Substitutions in a minibinder against an HxlR-type protein

The target was an HTH hxlR-type domain-containing protein from Candidatus Marsarchaeota.

Target sequence: MLRRRRRGGRVECPLQSMIAKVSKKWSLLVLNQIGIHGEANYNKILRELGGISPKSLADTLKELQNMGLIARSVNDRTPLRVRYTLTENGKSLRSAIIPLLEWAAQATHHTECPILDRRPR

Starting binder sequence: SRPMTMEELAAEAFDLFSELRRKSEEFGLSDEEVERAFEEGKRRRDRKARREIRELAELFARLERVLDEAMRAAARQ

Backbone model:
């Protein structure tokens, strides 16, 4: 499967697109991205997933929070900052899906796919 | 009659995803054609669609159900 040309300065990852289609509204990809960092804000996730719309990301975060898979926290200082982390249930779900993501990465020689970035930040 | 665990559901998802990729490559489909198969499966099970497209659409539907159940299982923990 050939990679598509870059659009808008972001690399399109065929595996990311396919996983997004089957995971209902990007839920698994968003959950994984939060888990990679330990915590993340909205703009970091939006930037890293490329191809998700701002509305879809907001809806997905709300759904994951309502399901008890992520937690949203707001600091009480200026400037106001919103952070997302995985709950224990969210960590359990991510642990179950990581082997799928790793297998997918190996099949594509993975180096340019953003869902494969496992480095802590 | 016990529900599948998240690990069992994830393993089934892995097998379905592997089959999906293998068939899309076997059929020689572009990313756009695979996306069309997904949308056709969601919209309706069109019996006049090409066999290859319908086959992929069914695999997508099965995979989507398994992943959704894994998410719900995690939420119930």
């Amino acid at each position: 499967m050939l990679r598509r040309r870059r659009r808008g300065g972001r690399v399109e990852c065929p595996l990311q697109s396919m996983i997004a289609k089957v995971s209902k509204k990007w839920s698994l990809l968003v959950l994984n991205q939060i888990g990679i960092h330990g915590e993340a804000n909205y703009n970091k996730i939006l930037r890293e997933l490329g191809g998700i719309s701002p509305k879809s990301l907001a809806d997905t975060l709300k759904e994951l929070q309502n399901m008890g898979l992520i937690a949203r926290s707001v600091n009480d200082r200026t400037p106001l900052r919103v952070r997302y982390t995985l709950t224990e249930n969210g960590k359990s779900l991510r642990s179950a899906i990581i082997p799928l993501l790793e297998w997918a990465a190996q099949a594509t020689h993975h180096t340019e796919c953003p869902i494969l970035d496992r480095r802590p930040r | 009659s016990r529900p599948m665990t998240m690990e069992e559901l994830a393993a089934e998802a892995f097998d379905l995803f592997s089959e999906l990729r293998r068939k899309s490559e076997e059929f020689g489909l572009s990313d756009e054609e695979v996306e069309r198969a997904f949308e056709e499966g969601k919209r309706r099970r069109d019996r006049k669609a090409r066999r290859e497209i319908r086959e992929l659409a069914e695999l997508f539907a099965r995979l989507e159900r398994v992943l959704d159940e894994a998410m719900r299982a995690a939420a119930r923990q």

All structures and outcomes were computed rather than measured, with each effect judged by comparing predicted interfaces.

1. The first step changed the binder's Ala10 to Val, Arg21 to Asp and Leu67 to Val. On the target, Ala10 had touched Ala96, Arg21 had lain against Trp103 and Ala107, and Leu67 had met Leu28. The combination was predicted to be damaging, so the starting sequence remained the working design. The variant could not be placed reliably; aspartate may have been too short to cover the tryptophan ring.

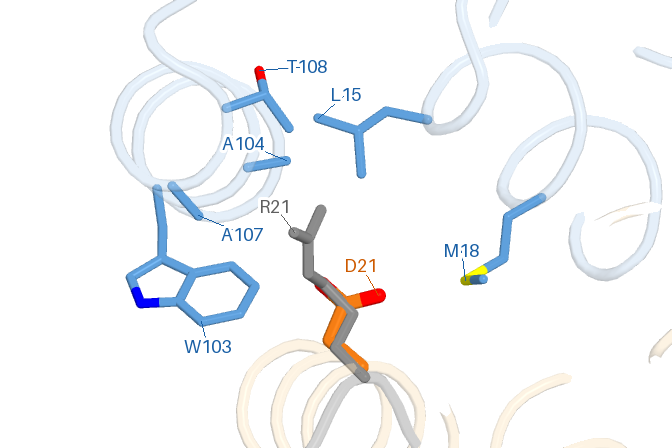
Binder Arg21 (gray) to Asp (orange), overlaid on the earlier pose, with target residues including Trp103 and Ala107 in blue. Throughout, dashed lines are the polar contacts of just the one model drawn; the text counts only contacts that most of the models share.

2. Binder Glu35 went to Asn, Phe38 to Tyr and Met71 to Tyr. Glu35 and Phe38 had touched target Lys21, the former through a salt bridge, while Met71 had sat among target Ser27, Leu28, Met67 and Leu93. Predicted to be damaging, the set was dropped. No dependable arrangement emerged, but losing a charge pair or burying a hydroxyl could have been costly.

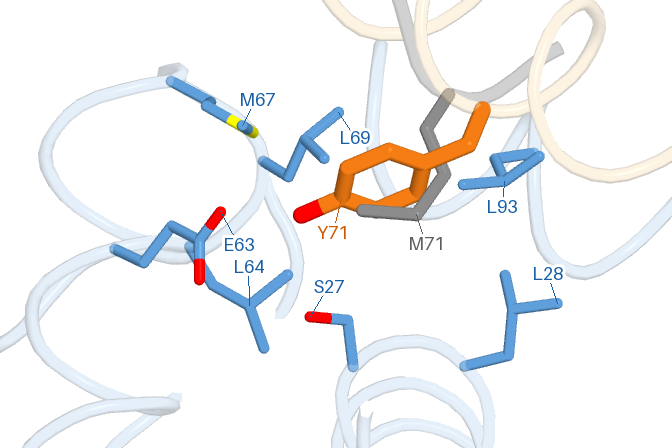
Binder Met71 to Tyr, with target Ser27, Leu28, Met67 and Leu93.

3. The binder substitutions were Ala10 to Pro, Arg50 to Pro and Arg72 to Lys. Ala10 had rested on target Ala96, Arg50 had lacked a stable partner, and Arg72 had grazed target Met67. This step was predicted to be damaging and was discarded. Its contacts were uncertain, but proline lacks the backbone hydrogen that helices rely on and probably disturbed the binder's first and third helices.

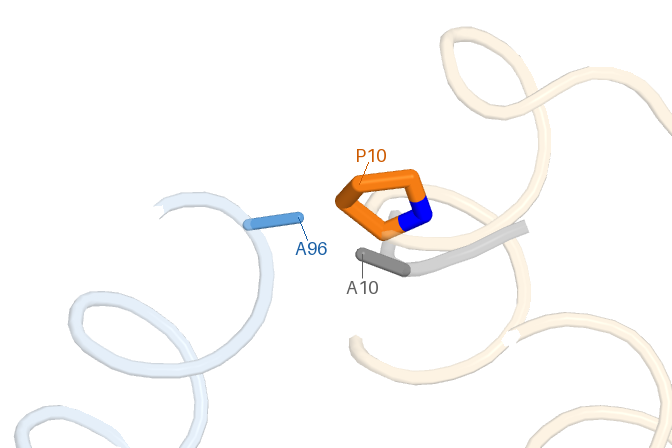
Binder Ala10 to Pro, beside target Ala96.

4. This step took binder Phe14 to Lys, Phe60 to Val and Gln77 to Ser. On the target, Phe14 had covered Leu100 and Trp103, Phe60 had covered Met18 and Val22, and Gln77 had hydrogen-bonded to Asn89 and Ser92. The changes were predicted to be damaging and were not kept. No clear binding mode appeared, plausibly because removing both rings stripped away hydrophobic packing.

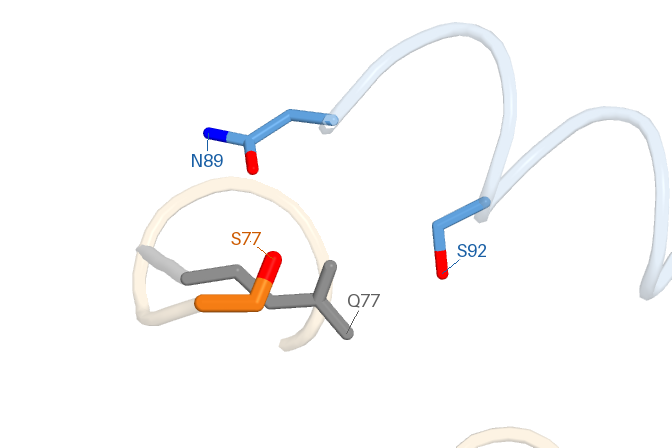
Binder Gln77 to Ser, overlaid on the earlier pose near target Asn89 and Ser92.

5. Binder Phe14 to Lys was combined with Leu63 to Ala and Ala75 to Ile. Phe14 had contacted target Leu100 and Trp103, while Leu63 and Ala75 had met target Val22 and Met67, respectively. The predicted effect was damaging, and the working design stood. The variant's position was unresolved, though a charged lysine seemed a poor match for the nonpolar patch under Phe14.

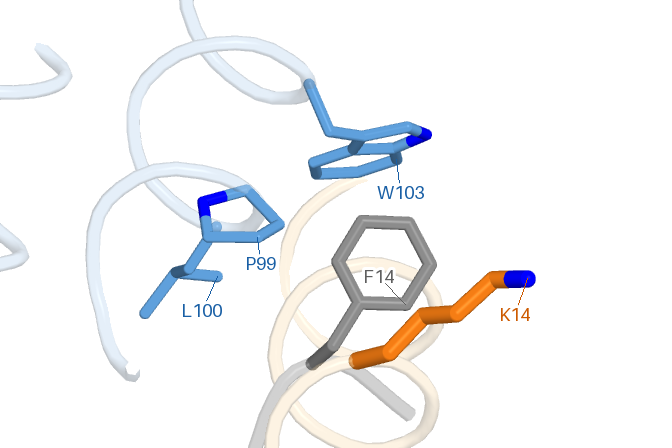
Binder Phe14 to Lys, overlaid on the earlier pose by target Pro99, Leu100 and Trp103.

6. Binder Ser18 changed to Lys, Arg21 to Thr and Ala74 to Leu. Ser18 and Arg21 had shared target Trp103; Ala74 had touched target Leu93 and made a backbone hydrogen bond with Asn89. These substitutions were predicted to be damaging and were set aside. There was no trustworthy placement, but short, branched threonine may have both weakened the helix and uncovered the tryptophan.

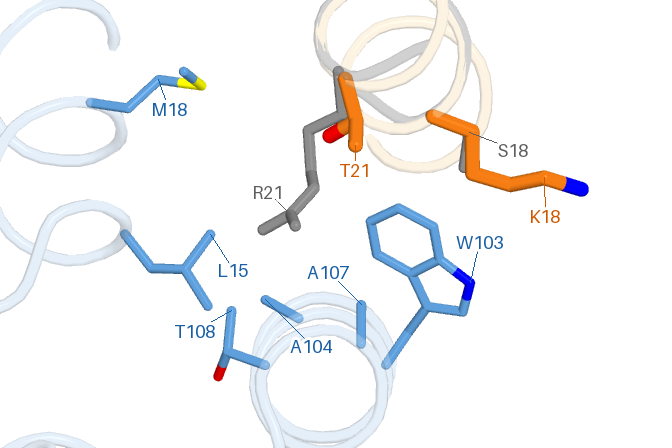
Binder Arg21 to Thr and Ser18 to Lys, overlaid on the earlier pose near target Trp103 and Ala107.

7. Next came binder Phe17 to Ala, Glu64 to Ser and Met71 to Val. Phe17 had nestled among target Leu15, Met18, Ile19, Leu100, Trp103 and Ala104. Glu64 had touched target Lys24, and Met71 the patch around target Met67. The variant was rejected, its changes predicted to be damaging. Its contacts could not be assigned, although shrinking these side chains probably left gaps.

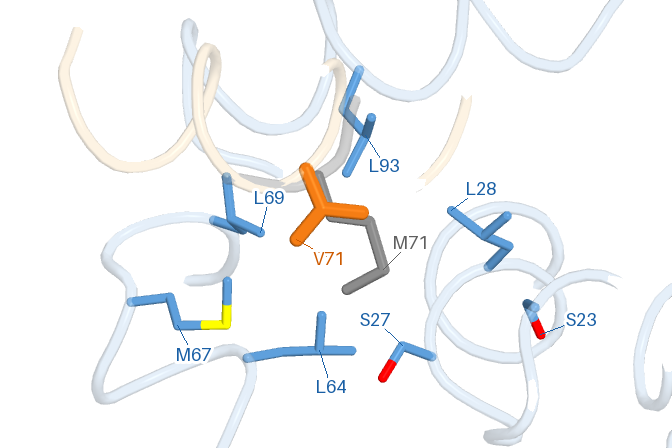
Binder Met71 to Val, with target Leu28, Met67 and Leu93.

8. Binder Arg21 went to Phe, Asp68 to Gln and Ala75 to Tyr. Arg21 had leaned on target Trp103 and Ala107, and Ala75 on target Met67, while Asp68 had made no lasting contact. The set was predicted to be damaging and went no further. The complex was poorly defined; rigid rings may have fitted badly where a flexible chain and a methyl group had been.

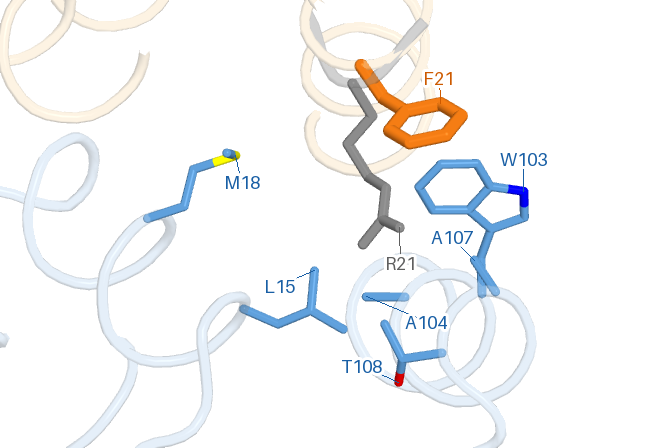
Binder Arg21 to Phe, overlaid on the earlier pose beside target Trp103 and Ala107.

9. This step changed binder Glu35 to Leu, Phe38 to Tyr and Gln77 to Phe. The first two had met target Lys21, and Gln77 had hydrogen-bonded to target Asn89 and Ser92. Together they were predicted to be damaging, and none was retained. No convincing fit was found, perhaps because leucine and phenylalanine could not reproduce the polar side-chain interactions.

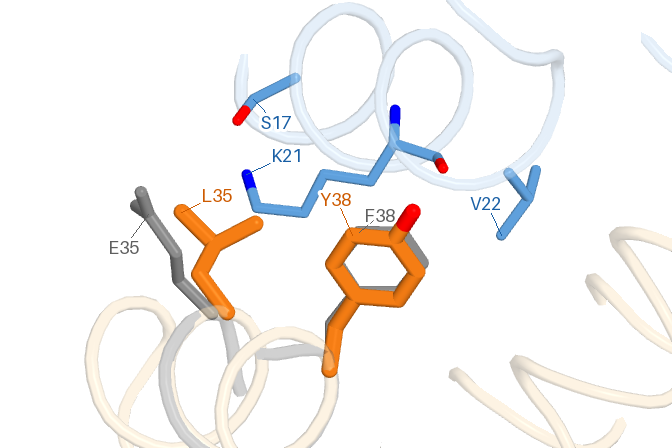
Binder Phe38 to Tyr and Glu35 to Leu, overlaid on the earlier pose near target Ser17, Lys21 and Val22.

10. The binder substitutions were Met6 to Glu, Arg21 to Met and Ala74 to Ser. On the target, Met6 had touched Ser92 and Leu93, Arg21 had met Trp103 and Ala107, and Ala74 had reached Asn89 and Leu93. The step was predicted to be damaging and was abandoned. Its geometry stayed uncertain, but polar groups may have suited the surroundings of target Leu93 poorly.

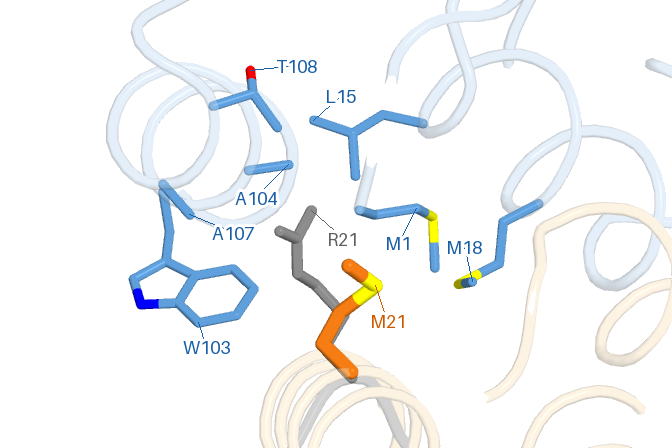
Binder Arg21 to Met, overlaid on the earlier pose by target Trp103 and Ala107.

11. Binder Glu35 went to Ala, Ala75 to Tyr and Gln77 to Lys. Glu35 had paired with target Lys21, while the other two had met target Met67, Asn89 and Ser92 between them. The changes were predicted to be damaging, leaving the working design unaltered. No reliable complex resulted; polar interactions may have been lost in separate regions at once.

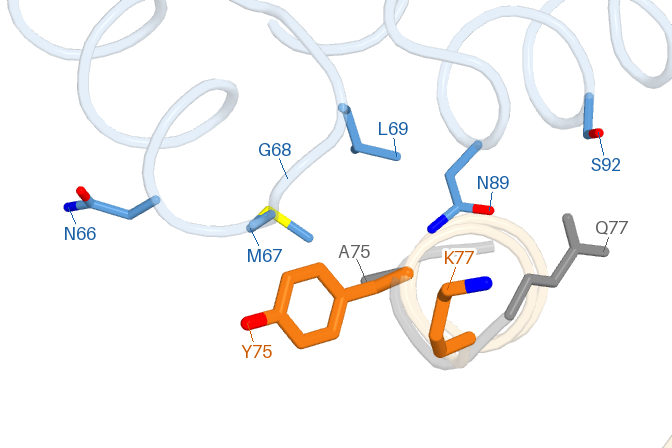
Binder Ala75 to Tyr and Gln77 to Lys, with target Met67, Asn89 and Ser92.

12. This step took binder Glu35 to Arg, Phe38 to Tyr and Phe60 to Val. Glu35 and Phe38 had contacted target Lys21, and Phe60 target Met18 and Val22. Predicted to be damaging, the combination was dropped. The new contacts were unclear, but arginine could have repelled the lysine, and valine offered less nonpolar surface.

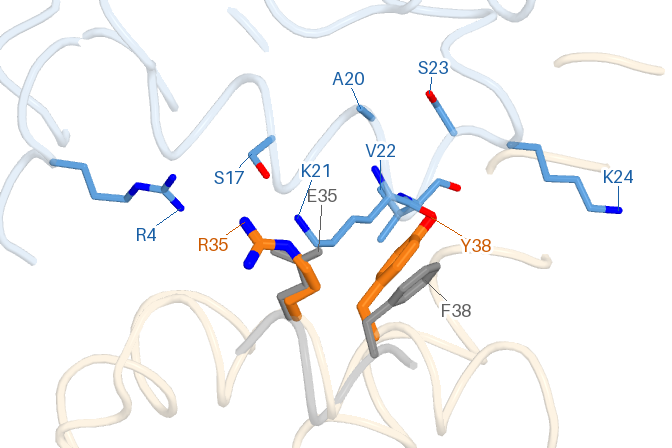
Binder Phe38 to Tyr and Glu35 to Arg, overlaid on the earlier pose near target Ser17, Lys21 and Val22.

13. Binder Phe17 changed to Ala, Leu59 to Phe and Asp68 to Phe. Only Phe17 had engaged the target consistently, in the cluster around Met18, Leu100 and Trp103. The result was predicted to be damaging and was not adopted. The binder found no well-defined position, suggesting that rings added elsewhere did not make up for the one removed.

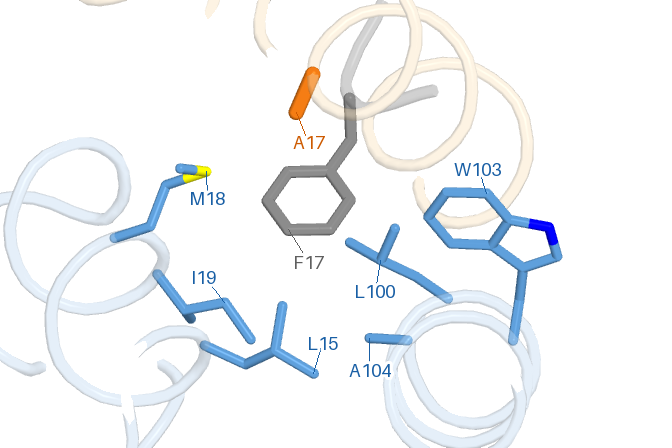
Binder Phe17 to Ala, overlaid on the earlier pose among target Leu15, Met18, Leu100 and Trp103.

14. Binder Met6 went to Phe, Asp31 to Ala and Phe38 to Leu. On the target, Met6 had touched Ser92 and Leu93, Asp31 had brushed Pro14, and Phe38 had met Lys21. The set was predicted to be strongly advantageous and became the working design. The binder shifted: Phe6 added target Leu69 and Asn89, Ala31 settled against target Leu15 and Trp103, and Leu38 reached target Met18. Binder Phe14 exchanged target Trp103 for Ala96 and Pro99, Phe17 exchanged target Leu15 for Ile97, and Ala10 eased off target Ala96. A larger ring at position 6 and smaller nonpolar residues on the second helix may have allowed closer seating, though no substitution was tested alone.

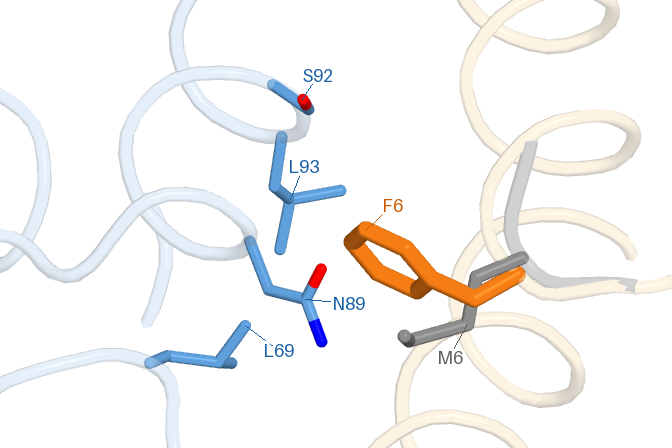
Binder Met6 to Phe, with the old binder overlaid on the new pose by target Leu69, Asn89, Ser92 and Leu93.

15. Next came binder Phe6 to Ile, Arg50 to Glu and Glu64 to Ser. Phe6 had covered target Leu69, Asn89, Ser92 and Leu93, Glu64 had lain on target Val22, and Arg50 had lacked a regular contact. This step was predicted to be severely damaging and was discarded. The variant could not be placed with confidence; isoleucine may have lacked the ring's reach.

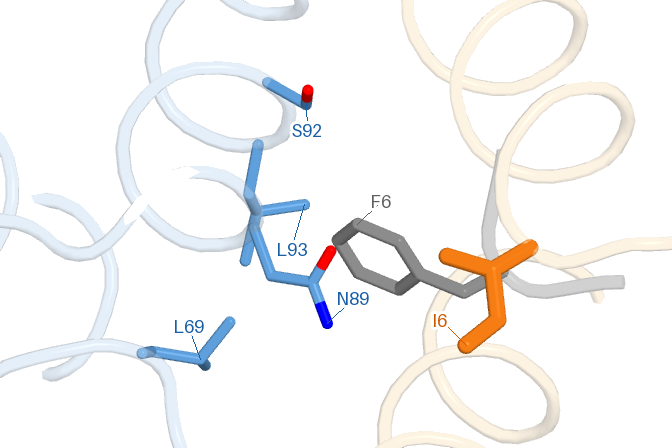
Binder Phe6 to Ile, overlaid on the earlier pose near target Leu69, Asn89, Ser92 and Leu93.

16. Binder Phe6 to Ile was combined with Glu35 to Asp and Met71 to Val. Phe6 had occupied the patch by target Leu69, Glu35 had hydrogen-bonded to the target backbone from Leu15 to Met18, and Met71 had touched target Met67 and Leu93. The predicted effect was strongly damaging, so the working design stood. Ile6 held no lasting contact, Asp35 left the backbone for a salt bridge with target Lys21, and Val71 kept the same partners. Binder Glu39 also paired with that lysine and Leu67 reached target Leu28, but Phe14, Phe17 and Ala31 lost target Ala96, Ile97 and Leu15, respectively. The new salt bridges apparently could not offset the lost packing and hydrogen bonds.

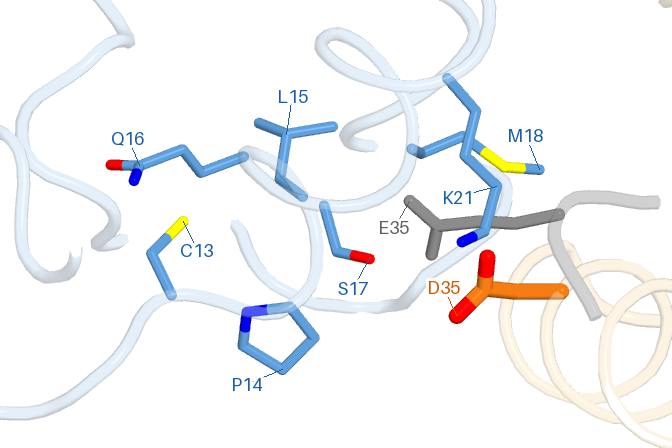
Binder Glu35 to Asp, with target Leu15, Gln16, Ser17, Met18 and Lys21.

17. This step changed binder Ala10 to Val, Leu29 to Phe and Met71 to Phe. On the target, Ala10 had skimmed Ser92 and Ala96, Leu29 had grazed Trp103, and Met71 had touched Met67 and Leu93. The substitutions were predicted to be advantageous and were kept. Val10 took over target Ser92 and Leu93 from Phe6, while Phe29 stayed marginal. Phe71 added target Ser27, Leu28 and Leu69, and binder Ala75 lost target Met67. Fuller hydrophobic packing at positions 10 and 71 was a plausible cause, but their contributions could not be separated.

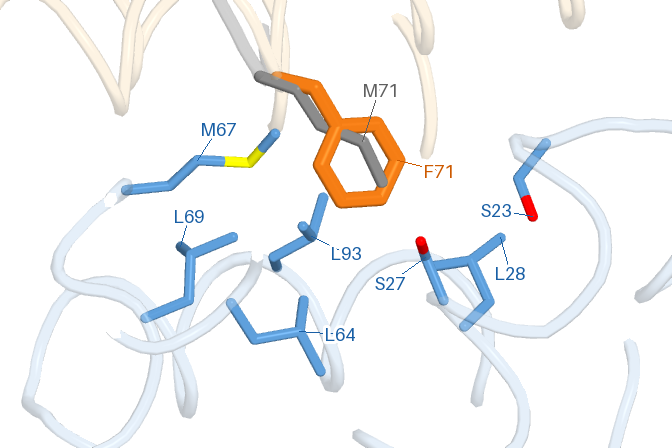
Binder Met71 to Phe, among target Ser27, Leu28, Met67, Leu69 and Leu93.

The best design came from step 17 and was predicted to be far better than the start. It carried Met6 to Phe, Ala10 to Val, Leu29 to Phe, Asp31 to Ala, Phe38 to Leu and Met71 to Phe.

Final binder sequence: SRPMTFEELVAEAFDLFSELRRKSEEFGFSAEEVERALEEGKRRRDRKARREIRELAELFARLERVLDEAFRAAARQ

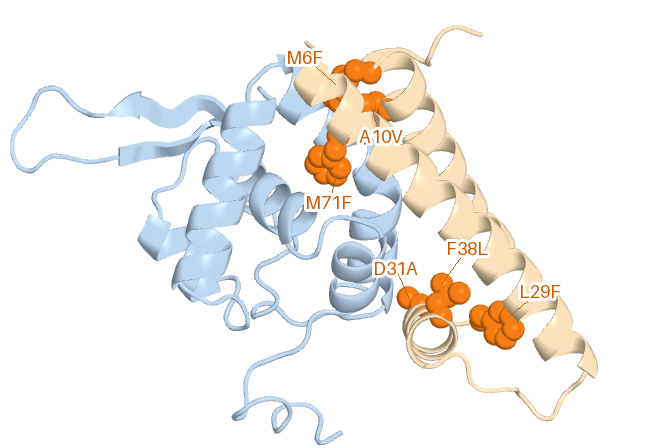
The final complex, with the target pale blue, the binder pale orange and side chains that differ from the start as orange spheres.

The predictions favored broad hydrophobic coverage, although grouped substitutions left each position's preference an inference. Binder Phe6, Val10 and Phe71 covered the target surface around Leu69 and Leu93. Val10 had also appeared in a damaging set, so its value may have depended on its companions or the pose. Binder Phe14 and Phe17 lay along the target helix from Ala96 to Leu100, and Phe60 covered target Met18, Lys21 and Val22. Small Ala31 fitted against target Leu15 and Trp103, with leucine favored at binder position 38.

The favored polar side chains were long. Binder Glu35 reached the backbone at the start of a target helix, where exposed amide groups typically welcome a carboxylate. Binder Arg21 lay on target Trp103, paired with Glu102 and hydrogen-bonded to Gln106. The predictions disfavored sets that replaced either residue, removed the rings at binder positions 6, 14, 17 or 60, put valine or tyrosine at 71 or tyrosine at 38, or introduced proline into the helices.